The binder covers a helical face of tRNA-dihydrouridine synthase from Bacillales, together with a short loop that runs between the helices. This surface is rich in arginine and lysine, whose side chains offer both a positive tip and a long, partly nonpolar stem.

Target sequence: MIGPSALGNPWMIYNTVNYLETGELSPEPSIREKMDVAILHLDRLIQLKNEDIAVREMRKHASWYLKEIRGNAKVRNGINACDTREELVNLLNDFAEEATAKQAAQVG

Starting minibinder, 88 residues: QLYYIEFIDDDGNEIEIMIDEEDGETDVAVQVTMSEDYAEYYTEPVINLVRSIAKDLGMSEVDVFITFLDEYGDVLKSVNPELEIDHQ

Predicted starting complex, target first:
């Protein structure tokens, strides 16, 4: 039912879950929300397969979550170097915090 | 300035280039996904492609990291070449 090869668009999953939890369709996910969905995707892959395979497969899916975010090139490189869930989750959480701060500075 | 370039070459390799230029500093991440390990063959052509793109975009100092992956996400090769972009 849900898999990267079946739909190719992880935001369909995100919008479904968000709607069921809040009753509202999200118009545009925040950077934090994008990284939360990436972590959810990773954890679903771990459940389906295992941590080692899931982290490696997330290297191929990462661009869906990083598009249009300042700092994405460095994070892209970092994702390819992660070998564990902990490393990848820490990287994505750090990126979410840094990118959100940068976005706020650009508006201000 | 953010740039994202994605295409499939004649051999079926998926090539993704993320470029993040800010305050005169440019980071370039290239990911090449290939079904067979031809990474050694494609290393110099990919470096030349990045040099050409950086030159066309007017970038002078770029930090380039190229990763070749197989279809399962295993790293076949990583390269961090030293690139100087000549704008003559």
């Amino acid at each position: 039912m849900i898999g990267p090869s079946a739909l190719g668009n992880p935001w369909m999953i995100y919008n479904t879950v968000n709607y069921l939890e809040t009753g509202e369709l999200s118009p545009e996910p925040s950077i934090r929300e994008k990284m939360d969905v990436a972590i959810l995707h990773l954890d679903r892959l771990i459940q389906l397969k295992n941590e080692d395979i899931a982290v490696r497969e997330m290297r191929k899916h990462a661009s869906w979550y990083l598009k249009e975010i300042r700092g994405n090139a460095k994070v892209r490189n970092g994702i390819n170097a992660c070998d564990t869930r902990e490393e990848l989750v820490n990287l994505l959480n750090d990126f979410a915090e840094e990118a959100t701060a940068k976005q706020a500075a650009q508006v201000g | 300035q953010l740039y994202y370039i994605e295409f499939i070459d004649d051999d079926g390799n998926e090539i993704e280039i993320m470029i993040d230029e800010e305050d005169g500093e440019t980071d370039v991440a290239v990911q090449v996904t290939m079904s067979e390990d031809y990474a050694e063959y494609y290393t110099e052509p990919v470096i030349n492609l990045v040099r050409s793109i950086a030159k066309d975009l007017g970038m002078s100092e770029v930090d380039v990291f190229i990763t070749f992956l197989d279809e399962y996400g295993d790293v076949l090769k990583s390269v961090n070449p030293e690139l100087e972009i000549d704008h003559q």

Every structure and outcome described here is a computational prediction, not a measurement.

At the outset, the binder's strands lay Met18 and Ala29 against the middle of the site, around target Ala73 and Arg76. On one side, binder Asp20 and Glu22 pair with target Arg70; on the other, a binder loop meets target Arg56, Arg59 and Lys60. All mutations are in the binder, and each mutant is made from and compared with the best design so far, the template.

What glutamate 6 to lysine, glutamate 22 to aspartate and glycine 73 to tyrosine produce together is far weaker predicted binding. In the template, Glu22 forms salt bridges with target Arg70 and Lys102, the Gly73 backbone hydrogen-bonds to target Arg59, and Glu6 has no steady partner. The mutant cannot be placed reliably, so its contacts cannot tell us which change is responsible.

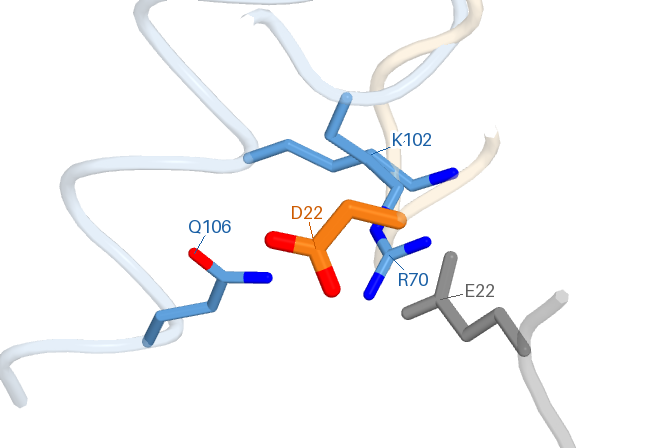
Glutamate 22 to aspartate, laid onto the template's pose, with the old side chain gray, the new one orange, and target Arg70, Lys102 and Gln106 blue. Each close-up shows one of several predicted models, with close polar atoms joined by dashes; a bond that most other predictions lack is treated as absent in the text.

Take glutamate 21 to aspartate, threonine 67 to valine and aspartate 74 to asparagine. The computed verdict is a large loss. Residue 21 gives up its backbone hydrogen bond to target Arg70. Val67 still rests on target Asn80 but has no hydroxyl to bond with it, and neutral Asn74 makes a hydrogen bond to target Arg56 in place of a salt bridge. These polar losses probably add up.

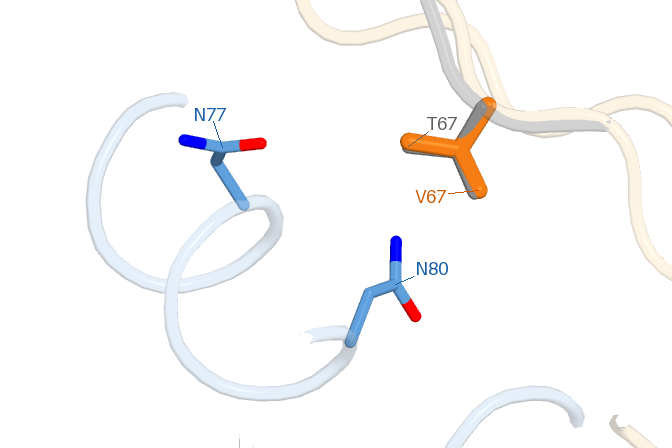
Threonine 67 to valine, with target Asn77 and Asn80.

Our calculations indicate that tyrosine 4 to asparagine, aspartate 20 to tryptophan and glycine 73 to asparagine strongly disfavor the complex. No dependable pose emerges. The mutations remove a ring that lies on target Ser63 and Lys67 and a carboxylate that engages target Arg70 and the Gly71 backbone. An indole may be too bulky so close to that loop.

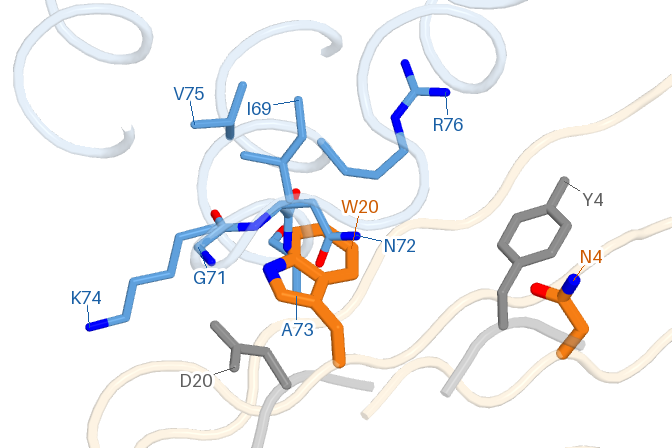
Aspartate 20 to tryptophan and tyrosine 4 to asparagine, laid onto the template's pose, with target Ile69 and Gly71 through Arg76.

Glutamate 22 to aspartate, glutamine 31 to threonine and serine 78 to arginine produce tighter predicted binding, and this mutant becomes the template. The shorter Asp22 keeps target Arg70 but lets go of Lys102. Thr31 still hydrogen-bonds to target Asn80 and now leans on Arg76, while the long Arg78 reaches the target backbone at Asn80. Binder Leu69 also settles on target Arg59, although binder Asp27 loses its salt bridge to target Lys74. No single mutation can claim the gain.

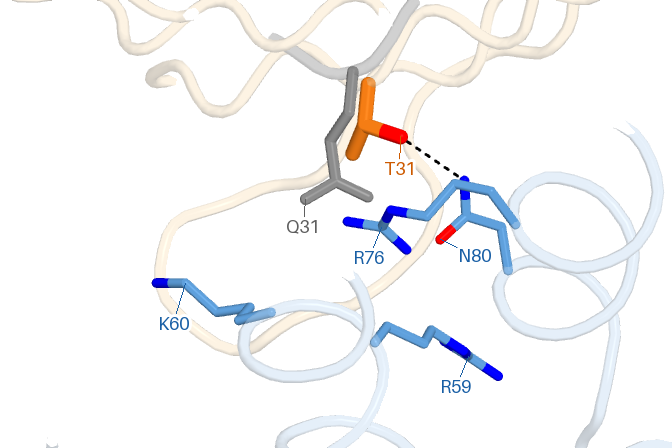
Glutamine 31 to threonine, with target Arg59, Lys60, Arg76 and Asn80.

For aspartate 20 to serine, glutamate 71 to serine and glycine 73 to tyrosine, the predicted verdict is a large loss. In the template, Asp20 bonds to the backbone of target Gly71, and the backbones of binder Glu71 and Gly73 bond to target Lys60 and Arg59. Both flanks change at once, and with no trustworthy model of the complex the cause stays open.

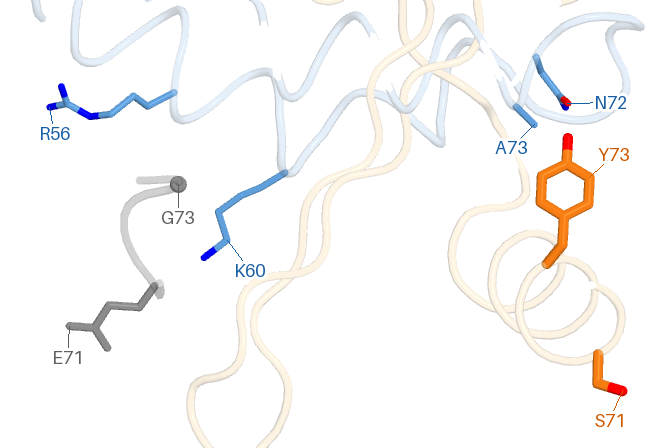
Glycine 73 to tyrosine and glutamate 71 to serine, laid onto the template's pose, with target Arg56, Lys60, Asn72 and Ala73.

By our calculations, aspartate 22 to lysine, aspartate 27 to glutamate and valine 28 to isoleucine disfavor the complex. Lys22 puts a positive charge beside target Arg70, where there was a salt bridge, so repulsion is a likely contributor. Glu27 only grazes target Lys74, against which the aspartate packs, and residue 28 remains marginal.

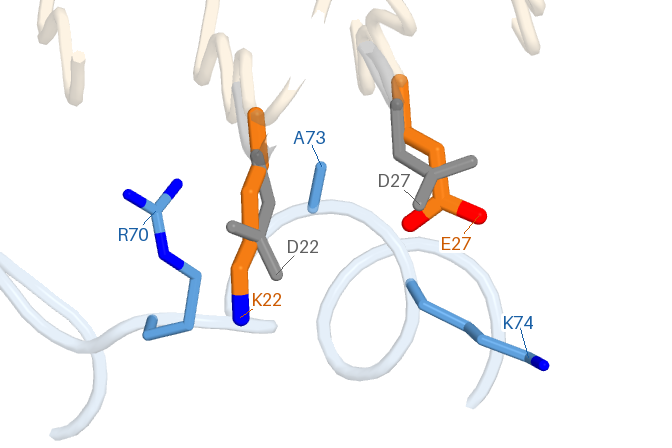
Aspartate 22 to lysine and aspartate 27 to glutamate, with target Arg70, Ala73 and Lys74.

What leucine 2 to glutamate, aspartate 20 to asparagine, valine 75 to leucine and arginine 78 to glutamate give is much weaker modelled binding. Glu2 still lies along target Glu68 to Arg70, Asn20 keeps the bond to target Gly71, and residue 75 stays peripheral. Glu78 loses the bond to target Asn80, and binder Met18 slips off target Ala73. These modest changes do not fully explain so large a drop.

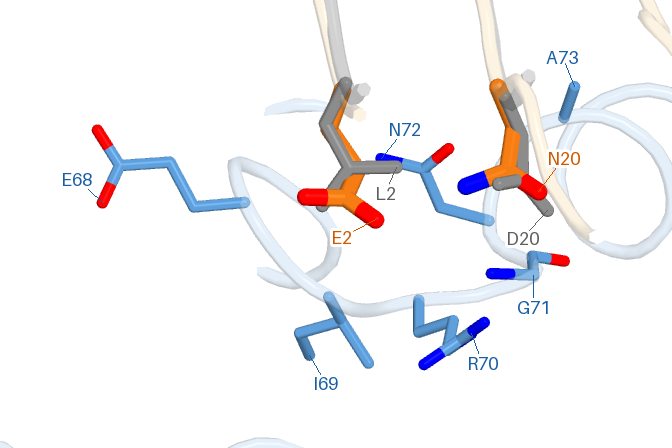
Aspartate 20 to asparagine and leucine 2 to glutamate, with target Glu68 through Ala73.

Consider glutamate 16 to leucine, alanine 29 to leucine and glycine 73 to isoleucine. The computed verdict is a heavy loss, with no convincing docking. Leucine cannot reproduce Glu16's hydrogen bond to target Ser63 or its salt bridge to Arg76. Ala29 already touches target Ala73 and Arg76 with just a methyl for a side chain, so a leucine there may hold the surfaces apart.

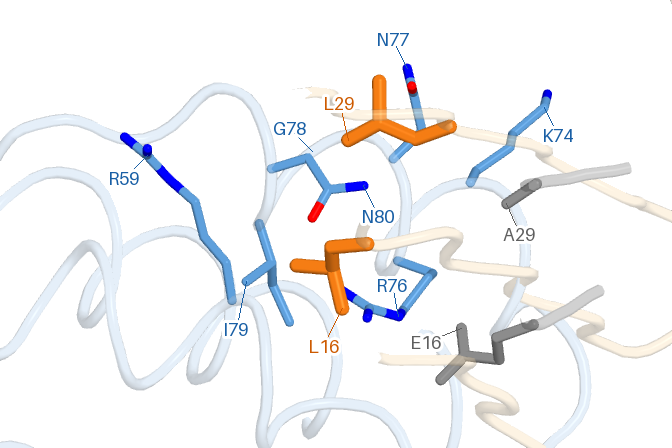
Alanine 29 to leucine and glutamate 16 to leucine, laid onto the template's pose, with target residues including Arg59, Arg76, Asn77 and Asn80.

The calculations indicate that glutamate 16 to tyrosine, threonine 31 to glutamate, glycine 73 to aspartate and arginine 78 to serine strongly disfavor association. Glu16, Thr31 and Arg78 all engage target Arg76 or Asn80 in the template. Replacing them together plausibly dismantles that network, though the mutant's placement is too uncertain to show it.

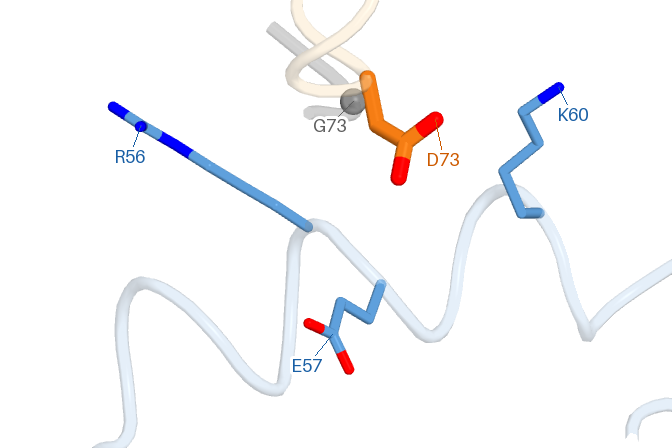
Glycine 73 to aspartate, with target Arg56, Glu57 and Lys60.

Leucine 2 to asparagine, phenylalanine 65 to threonine, glycine 73 to tyrosine and aspartate 74 to threonine produce tighter predicted binding, giving a new template. Tyr73 keeps the backbone bond to target Arg59 and lays its ring against Arg56, Glu57 and Lys60, whose long stems suit an aromatic face. Asn2 bonds to the backbone of target Ile69, and Thr65 preserves the contact with target Asn77. Thr74 gives up the salt bridge to target Arg56, but the binder's Tyr72 backbone now bonds to that arginine. The same Tyr73 appears in earlier losing mutants, so any benefit seems to depend on the accompanying changes.

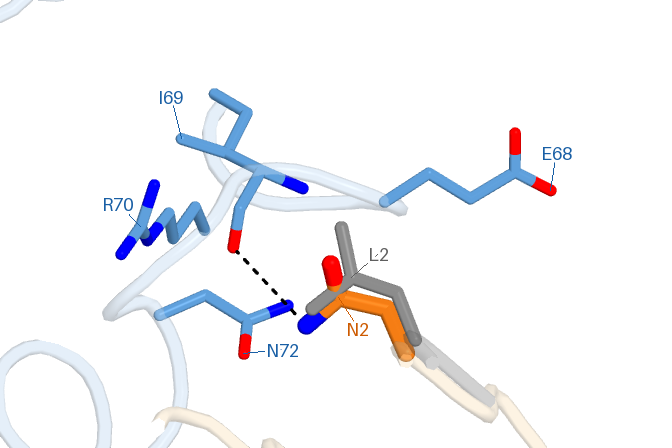
Leucine 2 to asparagine, with target Glu68, Ile69, Arg70 and Asn72.

For glutamate 16 to phenylalanine, aspartate 20 to asparagine, aspartate 22 to glutamate and leucine 69 to methionine, the modelled verdict is a large loss. The template uses these positions to contact target Arg76, Gly71, Arg70 and Arg59, respectively, and the mutant finds no reliable pose. Removing Glu16's salt bridge is the most drastic change chemically, which makes it a suspect but no more.

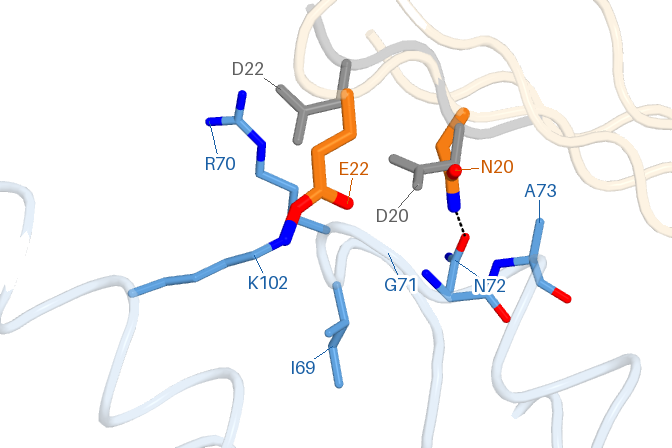
Aspartate 20 to asparagine and aspartate 22 to glutamate, with target Ile69 through Ala73 and Lys102.

Our calculations have methionine 18 to valine, tyrosine 73 to tryptophan and arginine 78 to glutamate disfavoring the complex. Trp73 reproduces the tyrosine's contacts, and Glu78 forfeits what is by now only a glancing touch on target Asn80 and Ala81. Val18 keeps target Asn72 and picks up Ala73, but loses Ser63, Leu66 and Arg76. Methionine's length and flexibility probably matter for spanning this central patch.

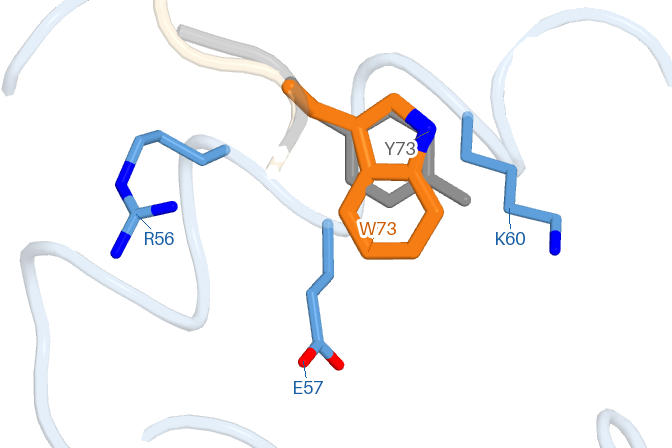
Tyrosine 73 to tryptophan, with target Arg56, Glu57 and Lys60.

What tyrosine 4 to leucine, aspartate 20 to serine and isoleucine 53 to valine produce is essentially unaltered predicted binding, so the template stays. Ser20 trades the hydrogen bond to target Gly71 for bonds to the Asn72 and Ala73 backbone. Binder Asp22 and Asp23 pair with target Lys102, though Asp22 releases target Arg70. Leu4 largely loses the tyrosine's packing on target Ser63 and Lys67, and residue 53 makes no steady contact. Gains and losses may cancel.

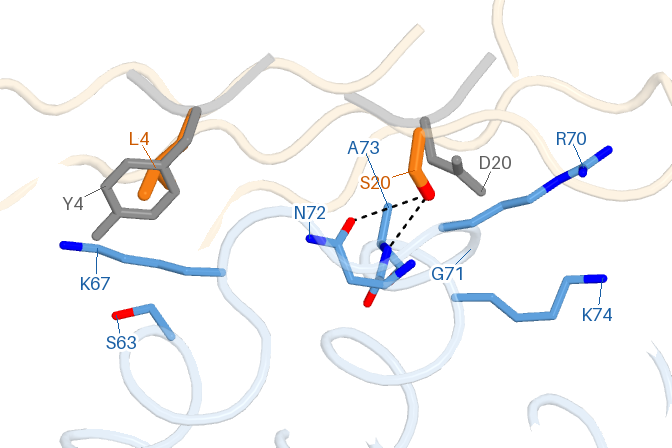
Aspartate 20 to serine and tyrosine 4 to leucine, with target Ser63, Lys67 and Arg70 through Lys74.

Take aspartate 20 to tyrosine, threonine 31 to glutamate and tyrosine 73 to serine. The predicted verdict is a large loss, without a credible bound arrangement. Tyr20 may crowd the target loop at Gly71, Glu31 may not reproduce threonine's bonds to target Arg76 and Asn80, and Ser73 has no ring to cover target Arg56, Glu57 and Lys60.

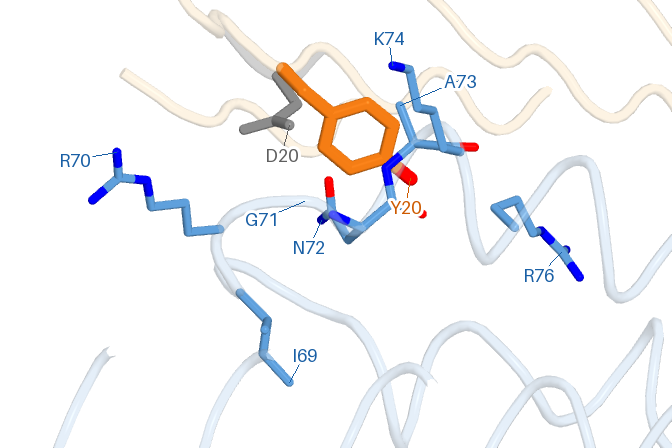
Aspartate 20 to tyrosine, laid onto the template's pose, with target Ile69 through Lys74 and Arg76.

Our calculations indicate that glutamate 6 to lysine, aspartate 20 to serine and valine 46 to threonine favor the complex, and this mutant becomes the template. Ser20 again exchanges the bond to target Gly71 for the Asn72 and Ala73 backbone. Binder Met18 regains target Ala73, and binder Asp22 and Asp23 pair with target Lys102. This time Asp22 also holds target Arg70, and binder Tyr4 stays on target Ser63, which may explain the difference from the neutral mutant. Residues 6 and 46 have no steady target contact, but indirect effects remain possible.

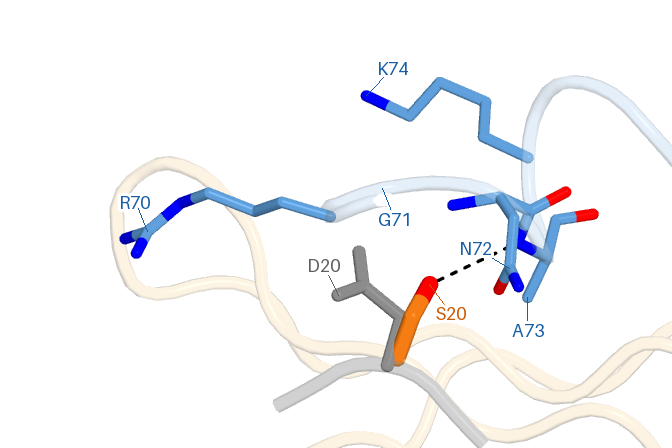
Aspartate 20 to serine, with target Arg70 through Lys74.

Threonine 31 to asparagine, tyrosine 73 to glycine and threonine 74 to aspartate produce far weaker computed binding. Asp74 recovers its salt bridge to target Arg56, but the ring's packing disappears, along with binder Leu69's contact with target Arg59 and binder Tyr72's bond to target Arg56. Asn31 bonds to target Asn80 but no longer to Arg76. This suggests that the tyrosine-bearing loop is worth more than the salt bridge, though the change at 31 clouds the comparison.

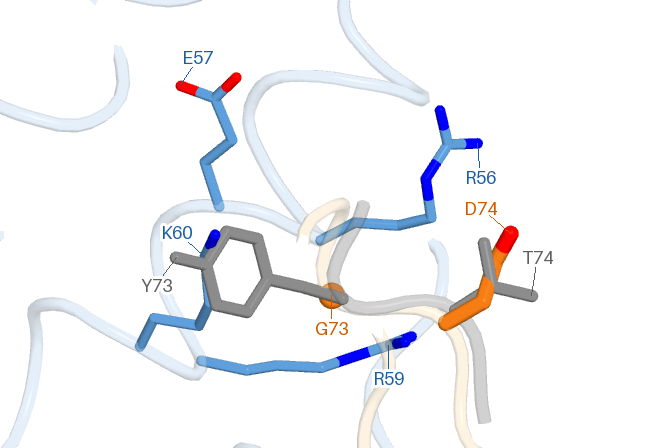
Tyrosine 73 to glycine and threonine 74 to aspartate, with target Arg56, Glu57, Arg59 and Lys60.

The best design overall is the template that adds Lys6, Ser20 and Thr46 to the earlier Asp22, Thr31, Arg78, Asn2, Thr65, Tyr73 and Thr74. It is predicted to bind far better than the start, with a confidently modelled interface.

Final sequence: QNYYIKFIDDDGNEIEIMISEDDGETDVAVTVTMSEDYAEYYTEPTINLVRSIAKDLGMSEVDVTITFLDEYYTVLKRVNPELEIDHQ

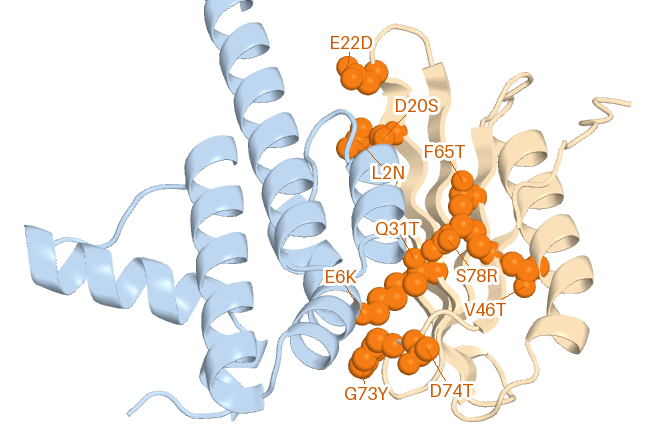
The whole final complex, with the target pale blue, the binder pale orange and the side chains that differ from the start as orange spheres.

At the center of this site, the predictions favor a long, flexible hydrophobe at binder position 18, spanning target Ser63, Leu66, Asn72, Ala73 and Arg76, with a small Ala29 and an aromatic Tyr4 retained. Around it they favor an acid at binder 16 for target Arg76, acids at binder 22 and 23 for the patch formed by target Arg70 and Lys102, and a compact hydrogen-bonding residue at binder 31 for target Arg76 and Asn80. The target loop's backbone is met by small polar side chains, binder Asn2 and Ser20. On the other flank, the preferred loop carries Tyr73 beside Thr74, with the ring against target Arg56, Glu57 and Lys60.

The predictions go against binders with a bulky residue at 20 or 29, a positive charge at 22, a short side chain at 18, a hydrophobic or aromatic residue at 16, or glutamate at 31 or 78. Because every mutation comes with others, these are inferences from combinations.